# Substitutions in an antibody Fv against a KTSC domain-containing protein

The target is a KTSC domain-containing protein from Pseudomonadota: MATRFQDTFISREHRFSLGIDHRTDRYYLSTPVSGVNRAMEWEAYFTITEGQFQVFHANPACADAFTEDCRMGRNEHLLVHPS

The starting Fv, with heavy (HC) and light (LC) chains each numbered sequentially: VH: EVQLVESGGGLVQPGGSLRLSCAASGFILSHYKMNWVRQAPGKGLEWVGEIIANVNGDTTHYAESVKGRFTISRDDSKNSLYLQMNSLKTEDTAVYYCARDAIIDPDPSKAEHSKAPWGQGTTVTVSS VL: DIVMTQTPLSLSVTPGQPASISCKSSQSLEDDDGFLYLNWVLQKPGQSPQRLIYEASKLDSGVPDRFSGSGSGTDFTLKISRVEAEDVGVYYCMQRRDLRTFGQGTKLEIK

Predicted complex (target, then binder):
């Protein structure tokens, strides 16, 4: 098994990537998030639907509300924990 | 309507070459992991290889039995998948299918879970 | 390569009776978190293969609950609690931990 998370699309302008999680065969959106003091950022991965993958790929601006929710801790139930 | 149609099969002698094509419609082929799978007459399924889009170029993997002899490629402008088969052996005789990998939706109530379309197959016969 | 061994290779079952198919892998299909890289696939006569079970025990959408999967490590089992005529075909286990490998297949027939 090569890489678990494989980016198929990057939006530098909207600061997210899309890809496939090879463990689960699910799509993800990843984006930099930060801790409480904002001293460090790390790439966090969130499970998305096939429909979200298609829409965000075709129109990256449509992901802005979702990525803001990721940064504000409102999408923790979708968070993928790398092993 | 999601469809995959294979073509290019035929009769070829050992040591020969053949190129199979798979035309996709109803979906963007590069958004999915795509596979070639074969089934020899009266035998079970055998995975041949896969191709996966990557921001740094496509990633391919092959079964050991075909590695170095077969090459998978994709032409996004034609929404088509290819299998180049070189140095063919009699044990490569099979029906060859292209197949789209299933994607698991995080909402388990969704009815569109993982219909993984396969083509109808194209027959390759390697014989003297 | 991870080798997948199915038993039995052929199974003839009276309608309404249970069926059980064993699948053993040459290497563990379980990672450190307990994730299981084992799927079950059915190829009905004249049809394309379809996935029945993923992650060893999770039923795909639309698959009747008379199907169940279990196992861990290297040993996995598919069970059908009450076989029906529509269940005929060839059942494959398939590993996806390191590339993909199918078992030999188990042909299920109605007696």
């Amino acid at each position: 098994m090569a890489t678990r998370f494989q980016d198929t699309f990057i939006s530098r302008e909207h600061r997210f990537s899309l890809g496939i999680d090879h463990r689960t065969d699910r799509y993800y959106l990843s984006t930099p998030v930060s801790g409480v003091n904002r001293a460090m950022e790390w790439e966090a991965y969130f499970t998305i639907t096939e429909g979200q993958f298609q829409v965000f790929h075709a129109n990256p601006a449509c992901a802005d509300a979702f990525t803001e929710d990721c940064r504000m801790g409102r999408n923790e139930h979708l968070l993928v924990h790398p092993s | 309507e999601v469809q995959l149609v294979e073509s290019g099969g035929g009769l070829v002698q050992p040591g020969g070459s053949l190129r199979l094509s798979c035309a996709a419609s109803g979906f963007i082929l590069s958004h999915y992991k795509m596979n070639w799978v074969r089934q020899a007459p009266g035998k079970g399924l055998e995975w041949v290889g896969e191709i996966i889009a990557n921001v740094n170029g496509d990633t391919t993997h092959y079964a050991e039995s075909v590695k170095g002899r077969f090459t998978i490629s994709r032409d996004d402008s034609k929404n088509s998948l290819y299998l180049q088969m070189n140095s063919l052996k009699t044990e490569d005789t099979a029906v060859y299918y292209c197949a789209r990998d299933a994607i698991i939706d995080p909402d388990p109530s969704k009815a569109e879970h993982s219909k993984a379309p396969w083509g109808q197959g194209t027959t390759v016969t390697v014989s003297s | 390569d991870i080798v997948m061994t199915q038993t039995p290779l052929s199974l003839s079952v009276t309608p309404g009776q249970p069926a059980s198919i064993s699948c053993k892998s040459s290497q563990s299909l379980e990672d450190d978190d307990g994730f299981l890289y084992l799927n079950w696939v059915l190829q009905k006569p004249g049809q394309s293969p379809q996935r029945l079970i993923y992650e060893a025990s999770k039923l795909d959408s639309g698959v009747p609950d008379r199907f169940s999967g279990s196992g861990s490590g290297t040993d996995f089992t598919l069970k059908i609690s009450r076989v029906e005529a529509e269940d005929v075909g060839v059942y494959y286990c398939m590993q996806r931990r390191d590339l993909r490998t199918f078992g030999q297949g188990t042909k299920l027939e109605i007696k």

All structures and binding effects here come from computation, not measurement.

## Step 1: HC Tyr32Met and HC Asp105Arg

With HC Tyr32Met and Asp105Arg, the modelled interaction gets weaker. In CDR-H1, methionine lies against target Tyr27, Glu50, Phe53 and Gln54 but lacks tyrosine's hydrogen bond to Glu50. In CDR-H3, arginine gives up aspartate's packing against target Thr49. Either loss could matter, and the starting design remains the reference, the best design so far.

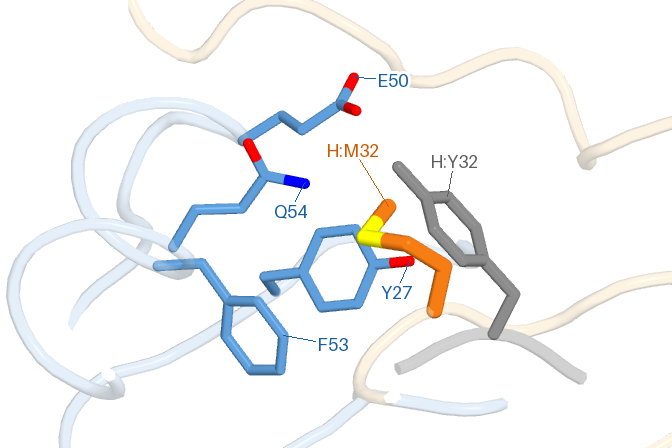
HC Tyr32Met, with the old side chain gray, the new one orange, and target Tyr27, Glu50, Phe53 and Gln54 blue. Here and below, any dashes link polar atoms that lie close in one sampled model; a bond that most other predictions lack is treated as absent in the text.

## Step 2: HC Ile52Arg and LC Phe35Val

Pairing HC Ile52Arg with LC Phe35Val makes predicted affinity far lower. In the reference, the CDR-H2 isoleucine rests against target Gln6 and His22, and the CDR-L1 phenylalanine against target Arg23 and Thr24. A long cation or a shortened side chain could spoil this packing, but the variant cannot be placed reliably. Neither substitution is kept.

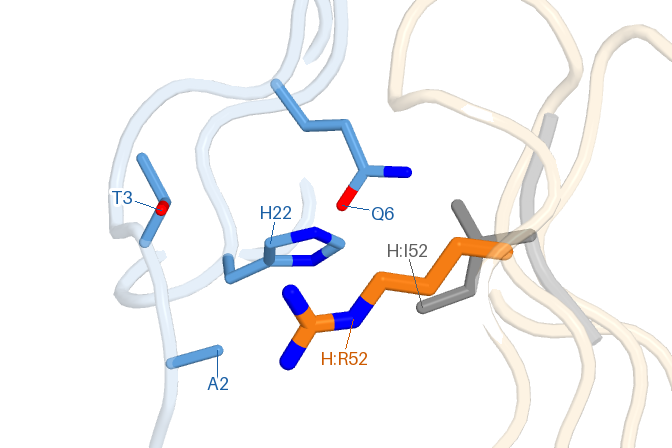
HC Ile52Arg, overlaid on the reference pose, near target Gln6 and His22.

## Step 3: HC His31Ile and LC Asp31Gln

The variant with HC His31Ile and LC Asp31Gln underperforms in silico and is dropped. Isoleucine loses histidine's contacts with target helix residues Phe53, Gln54 and His57, and its backbone bonds to target Gln6 instead of Tyr27. Neutral glutamine still touches target Arg23, but without a salt bridge. Both changes may contribute.

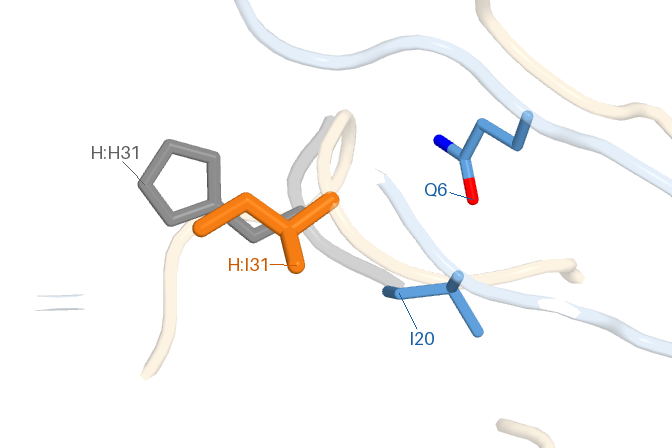
HC His31Ile near target Gln6 and Ile20, with the old binder overlaid on the new pose.

## Step 4: HC Ala116Glu and LC Arg97Tyr

HC Ala116Glu and LC Arg97Tyr leave predicted affinity essentially unchanged. HC position 116 makes no lasting target contact in either form. The CDR-L3 tyrosine settles against target Met1, which arginine only grazed, while some HC packing on target Glu50 and His22 disappears. The reference stands.

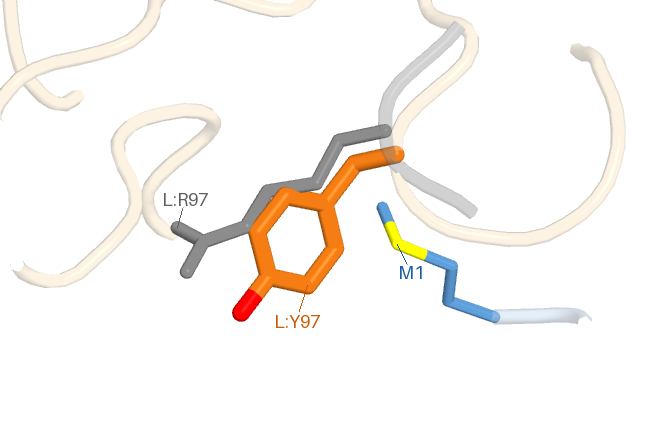
LC Arg97Tyr beside target Met1.

## Step 5: HC Ala102Lys and HC Ile103His

After HC Ala102Lys and Ile103His, the Fv is predicted to bind much more weakly. Lysine reaches target Asp25, but histidine loses isoleucine's packing against target Tyr27. The pose shifts, and HC His31 loses its packing on the target helix. Hydrophobic contact from CDR-H3 may help seat the Fv, though the lysine could also be responsible. Both are discarded.

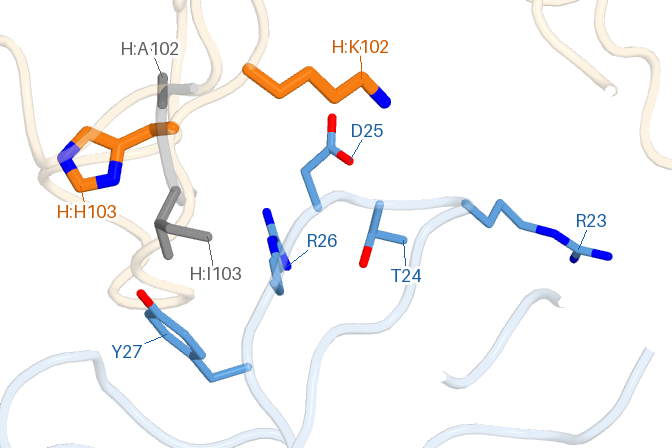
HC Ala102Lys and Ile103His beside target Arg23 through Tyr27.

## Step 6: HC Ile52Arg and LC Asp33Ser

HC Ile52Arg with LC Asp33Ser is far inferior by the score and is set aside. No dependable pose emerges. Serine cannot reproduce aspartate's salt bridge to target Arg23, but a second large decline with HC Arg52 suggests that arginine fits poorly beside target Gln6 and His22.

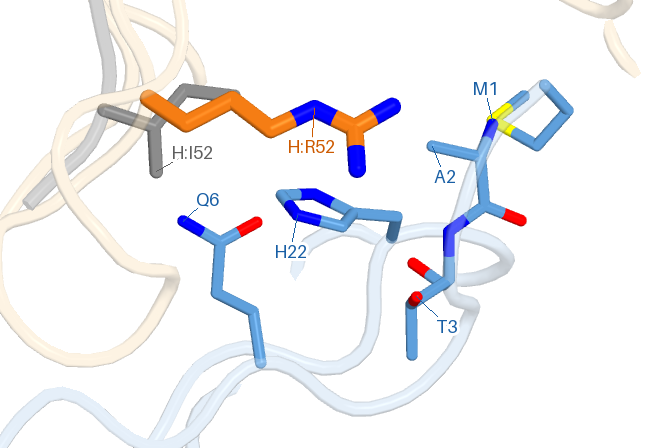
HC Ile52Arg, superimposed on the reference pose, near target Met1, Gln6 and His22.

## Step 7: LC Asp33Glu and LC Arg96Leu

Under LC Asp33Glu and Arg96Leu, the modelled interaction gets much weaker, so the reference holds. The variant's pose is uncertain. Glutamate preserves the charge near target Arg23, whereas leucine cannot replace the CDR-L3 arginine's salt bridge to target Asp25 or its hydrogen bonds to the backbone of target His22 and Arg23. Losing arginine seems the likelier cause.

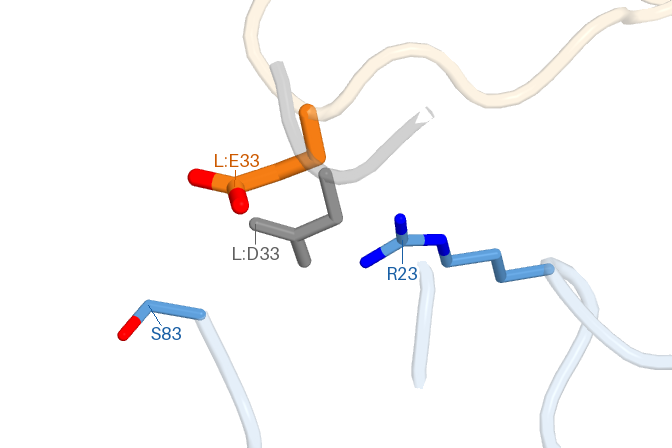
LC Asp33Glu with target Arg23 and Ser83.

## Step 8: HC Lys33Leu and HC Asp105Lys

HC Lys33Leu plus Asp105Lys underperforms severely in silico and is not kept. Leucine cannot donate lysine's hydrogen bond to target His22, and the second substitution reverses a charge beside target Thr49. Without a trustworthy pose, these explanations remain tentative.

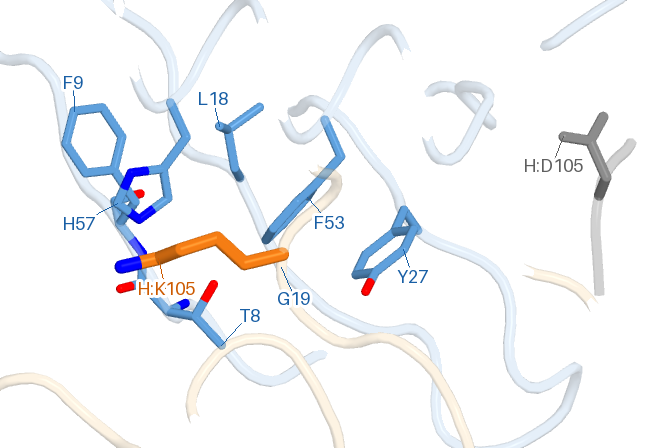
HC Asp105Lys, overlaid on the reference pose, with target residues including Thr8, Tyr27 and Phe53.

## Step 9: HC Val55Lys and LC Arg96Gln

Predicted affinity is far lower with HC Val55Lys and LC Arg96Gln, and both are rejected. In the reference, the CDR-H2 valine bonds backbone to backbone with target Asp7 and lies along that strand through Ile10. Its branched shape probably suits strand pairing better than lysine does, while glutamine removes the charge facing target Asp25. The variant has no reliable pose to check.

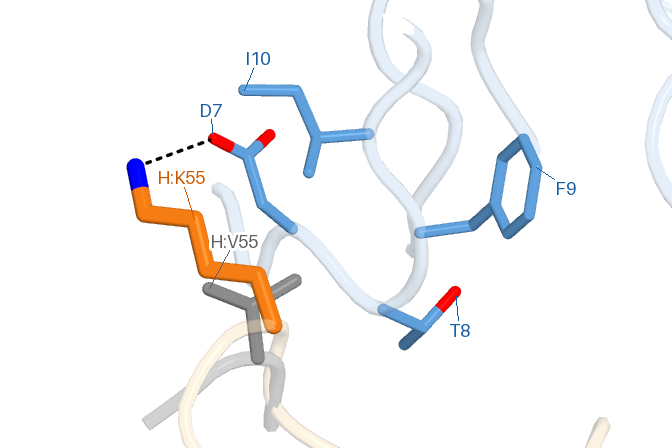
HC Val55Lys along target Asp7, Thr8, Phe9 and Ile10.

## Step 10: HC Asp105Tyr and LC Asp98Ser

An Fv carrying HC Asp105Tyr and LC Asp98Ser is predicted to bind more weakly. Tyrosine loses the packing on target Thr49 and only brushes Arg26 and Glu50, while serine loses a marginal contact with target Met1. Arginine, lysine and tyrosine at HC 105 all accompany declines, hinting that a short or acidic residue fits best. The reference is unchanged.

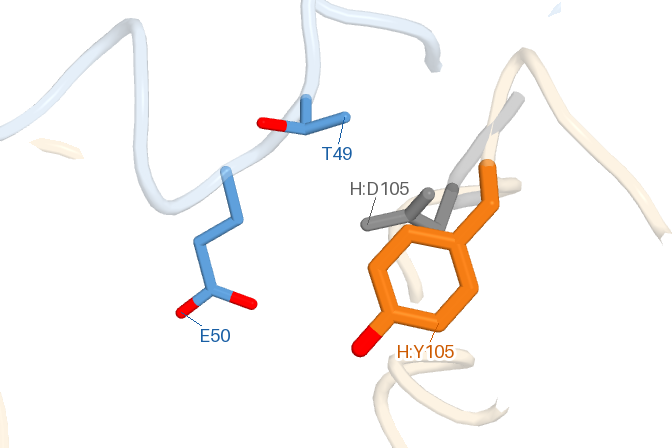
HC Asp105Tyr near target Thr49 and Glu50.

## Step 11: HC His31Phe and HC His113Ser

With HC His31Phe and His113Ser, the modelled interaction gets stronger, and this variant becomes the reference. Phenylalanine keeps the backbone hydrogen bond to target Tyr27 and the contacts with Phe53 and His57, trading a hydrogen bond to Gln54 for packing. A nonpolar ring plausibly suits this aromatic helix face. The CDR-H3 serine newly grazes target Glu50 and may share the credit.

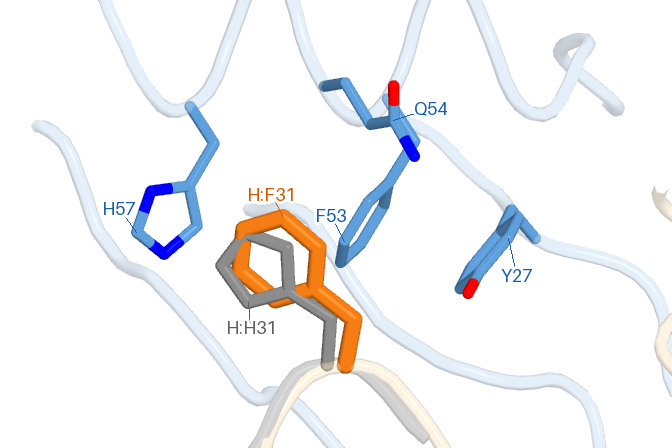
HC His31Phe with target Tyr27, Phe53, Gln54 and His57.

## Step 12: HC Phe31Thr and LC Arg96Asp

HC Phe31Thr with LC Arg96Asp is far inferior to the new reference by the score and is discarded. The pose is unresolved, but threonine removes the ring from the target helix, and aspartate would confront target Asp25 with a like charge. Every replacement of LC Arg96 accompanies a large decline, although none is tested alone.

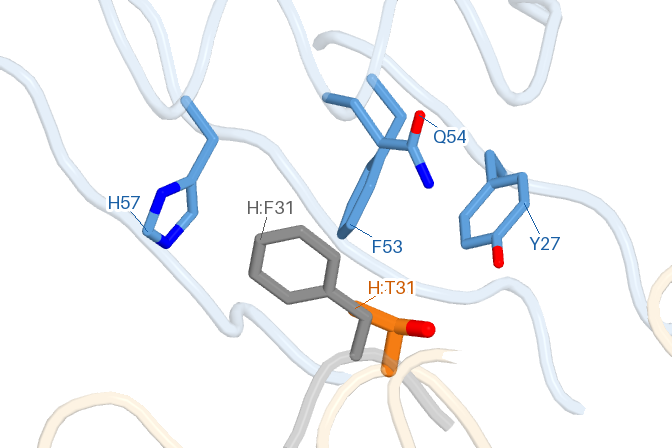
HC Phe31Thr with target Tyr27, Phe53, Gln54 and His57.

## Step 13: HC Asp101Thr and HC Pro108Glu

HC Asp101Thr and Pro108Glu give higher predicted affinity, and both enter the reference. Threonine removes a negative charge close to target Asp25. Glutamate forms a salt bridge with target Arg26, where proline had no stable contact. Both CDR-H3 substitutions appear to improve charge matching, but their contributions cannot be separated.

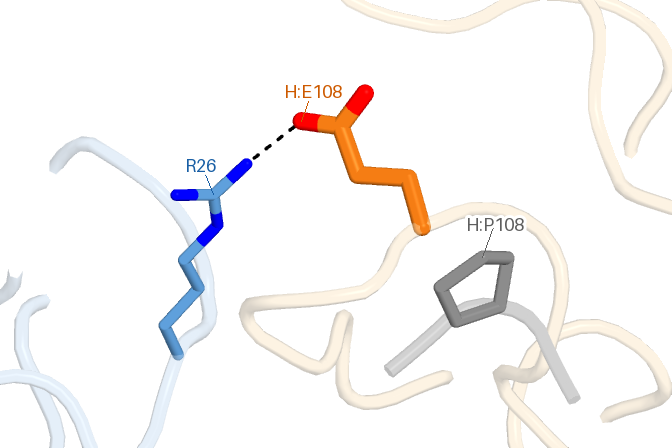
HC Pro108Glu beside target Arg26.

## Step 14: HC Ile52Asn and HC Glu112Lys

Together, HC Ile52Asn and Glu112Lys underperform in silico, leaving the reference in place. Asparagine loses the packing on target Gln6 and His22, and the Fv shifts, breaking the hydrogen bonds from HC Phe31 to target Tyr27 and HC Tyr32 to target Glu50. Neither residue at HC 112 steadily contacts the target, which again points toward a need for nonpolar packing at HC 52.

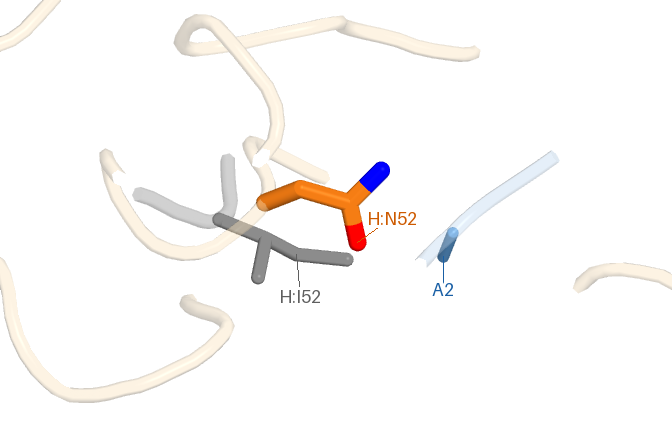
HC Ile52Asn near target Ala2, with the old binder superimposed on the new pose.

## Step 15: HC Thr59Leu and LC Phe35Leu

HC Thr59Leu with LC Phe35Leu is predicted to bind about as tightly as the reference, which is retained. The HC leucine exchanges a hydrogen bond to target Gln6 for packing. The LC leucine keeps contact with target Arg23 but not Thr24, and LC Asp33 loses its salt bridge to Arg23. These interactions may be dispensable, or their loss offset.

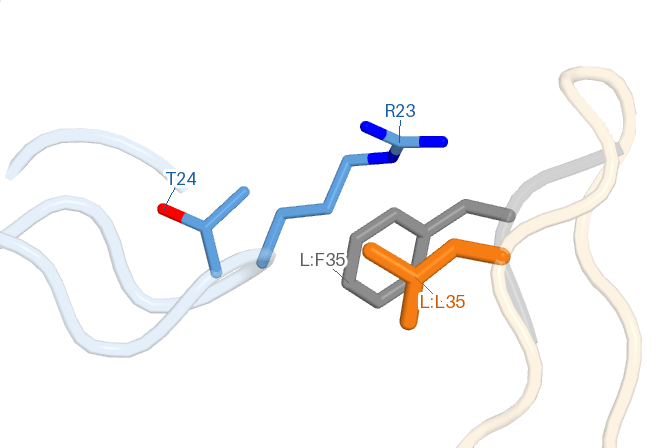
LC Phe35Leu beside target Arg23 and Thr24.

## Step 16: HC Phe31Leu and HC Ala53Asn

Predicted affinity is lower after HC Phe31Leu and Ala53Asn, so neither is adopted. Leucine still meets target Phe53 and His57 but misses Gln54. Asparagine preserves alanine's backbone hydrogen bond to target Gln6 and its packing on Thr8. The difference suggests that a flat ring covers the helix better, though asparagine may carry its own cost.

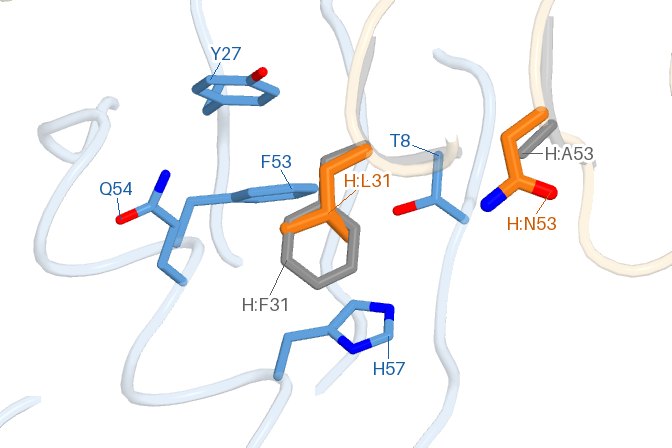
HC Phe31Leu and Ala53Asn with target Thr8, Tyr27, Phe53, Gln54 and His57.

## Step 17: HC Ala102Gly and LC Asp33Gln

The variant with HC Ala102Gly and LC Asp33Gln outperforms the reference in silico and replaces it. Glycine, like alanine, only skims target Asp25, so its contacts explain little. Glutamine trades the salt bridge with target Arg23 for packing against Arg23 and Ser83. That trade may be affordable because LC Asp31 still pairs with the arginine.

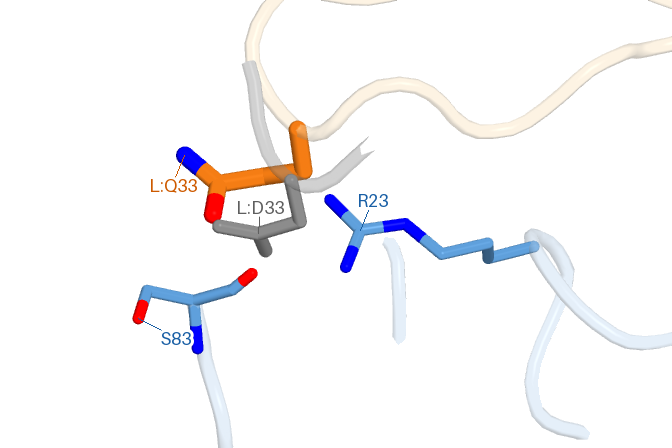
LC Asp33Gln with target Arg23 and Ser83.

## The final design

The best design overall is the Fv from step 17: VH: EVQLVESGGGLVQPGGSLRLSCAASGFILSFYKMNWVRQAPGKGLEWVGEIIANVNGDTTHYAESVKGRFTISRDDSKNSLYLQMNSLKTEDTAVYYCARTGIIDPDESKAESSKAPWGQGTTVTVSS VL: DIVMTQTPLSLSVTPGQPASISCKSSQSLEDDQGFLYLNWVLQKPGQSPQRLIYEASKLDSGVPDRFSGSGSGTDFTLKISRVEAEDVGVYYCMQRRDLRTFGQGTKLEIK

It carries HC His31Phe, Asp101Thr, Ala102Gly, Pro108Glu and His113Ser, plus LC Asp33Gln, and is predicted to bind far more tightly than the start. Its interface is confidently modelled. HC Lys33 now forms a salt bridge with target Asp25, and HC Ser113 hydrogen-bonds to target Glu50, while the bridge from HC Glu108 to target Arg26 is no longer evident.

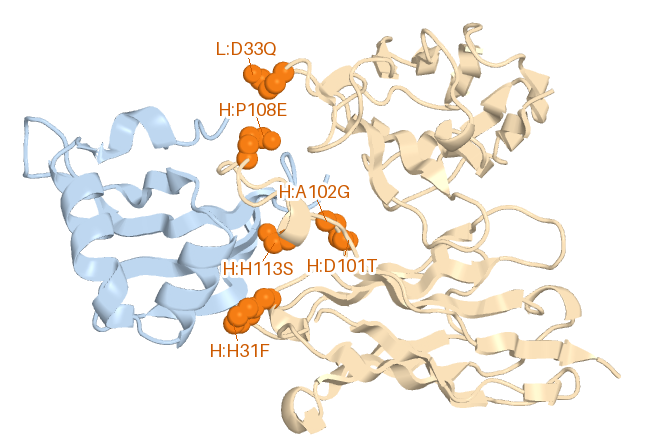
The final complex, with the target pale blue, the binder pale orange and the side chains that differ from the start as orange spheres.

## What this target wants from a binder

Because the substitutions come in pairs, preferences at single positions are inferences. For packing, the predictions favor an aromatic ring at HC 31 against target Phe53, Gln54 and His57. They also favor branched hydrophobic residues: HC Ile52 against target Gln6 and His22, HC Val55 along the target strand from Asp7 to Ile10, and HC Ile103 against target Tyr27.

Around target Asp25, the predictions favor positive LC Arg96 and HC Lys33, with a neutral residue at HC 101 and a very small one at HC 102. Target Arg23 appears well served by acidic LC Asp31 and neutral, polar LC Gln33, and target Glu50 by a hydrogen bond donor such as HC Tyr32.

The predictions argue against replacing LC Arg96, putting charged or polar residues at HC 52, 55 or 103, removing the ring at HC 31, and placing long basic or bulky side chains at HC 105.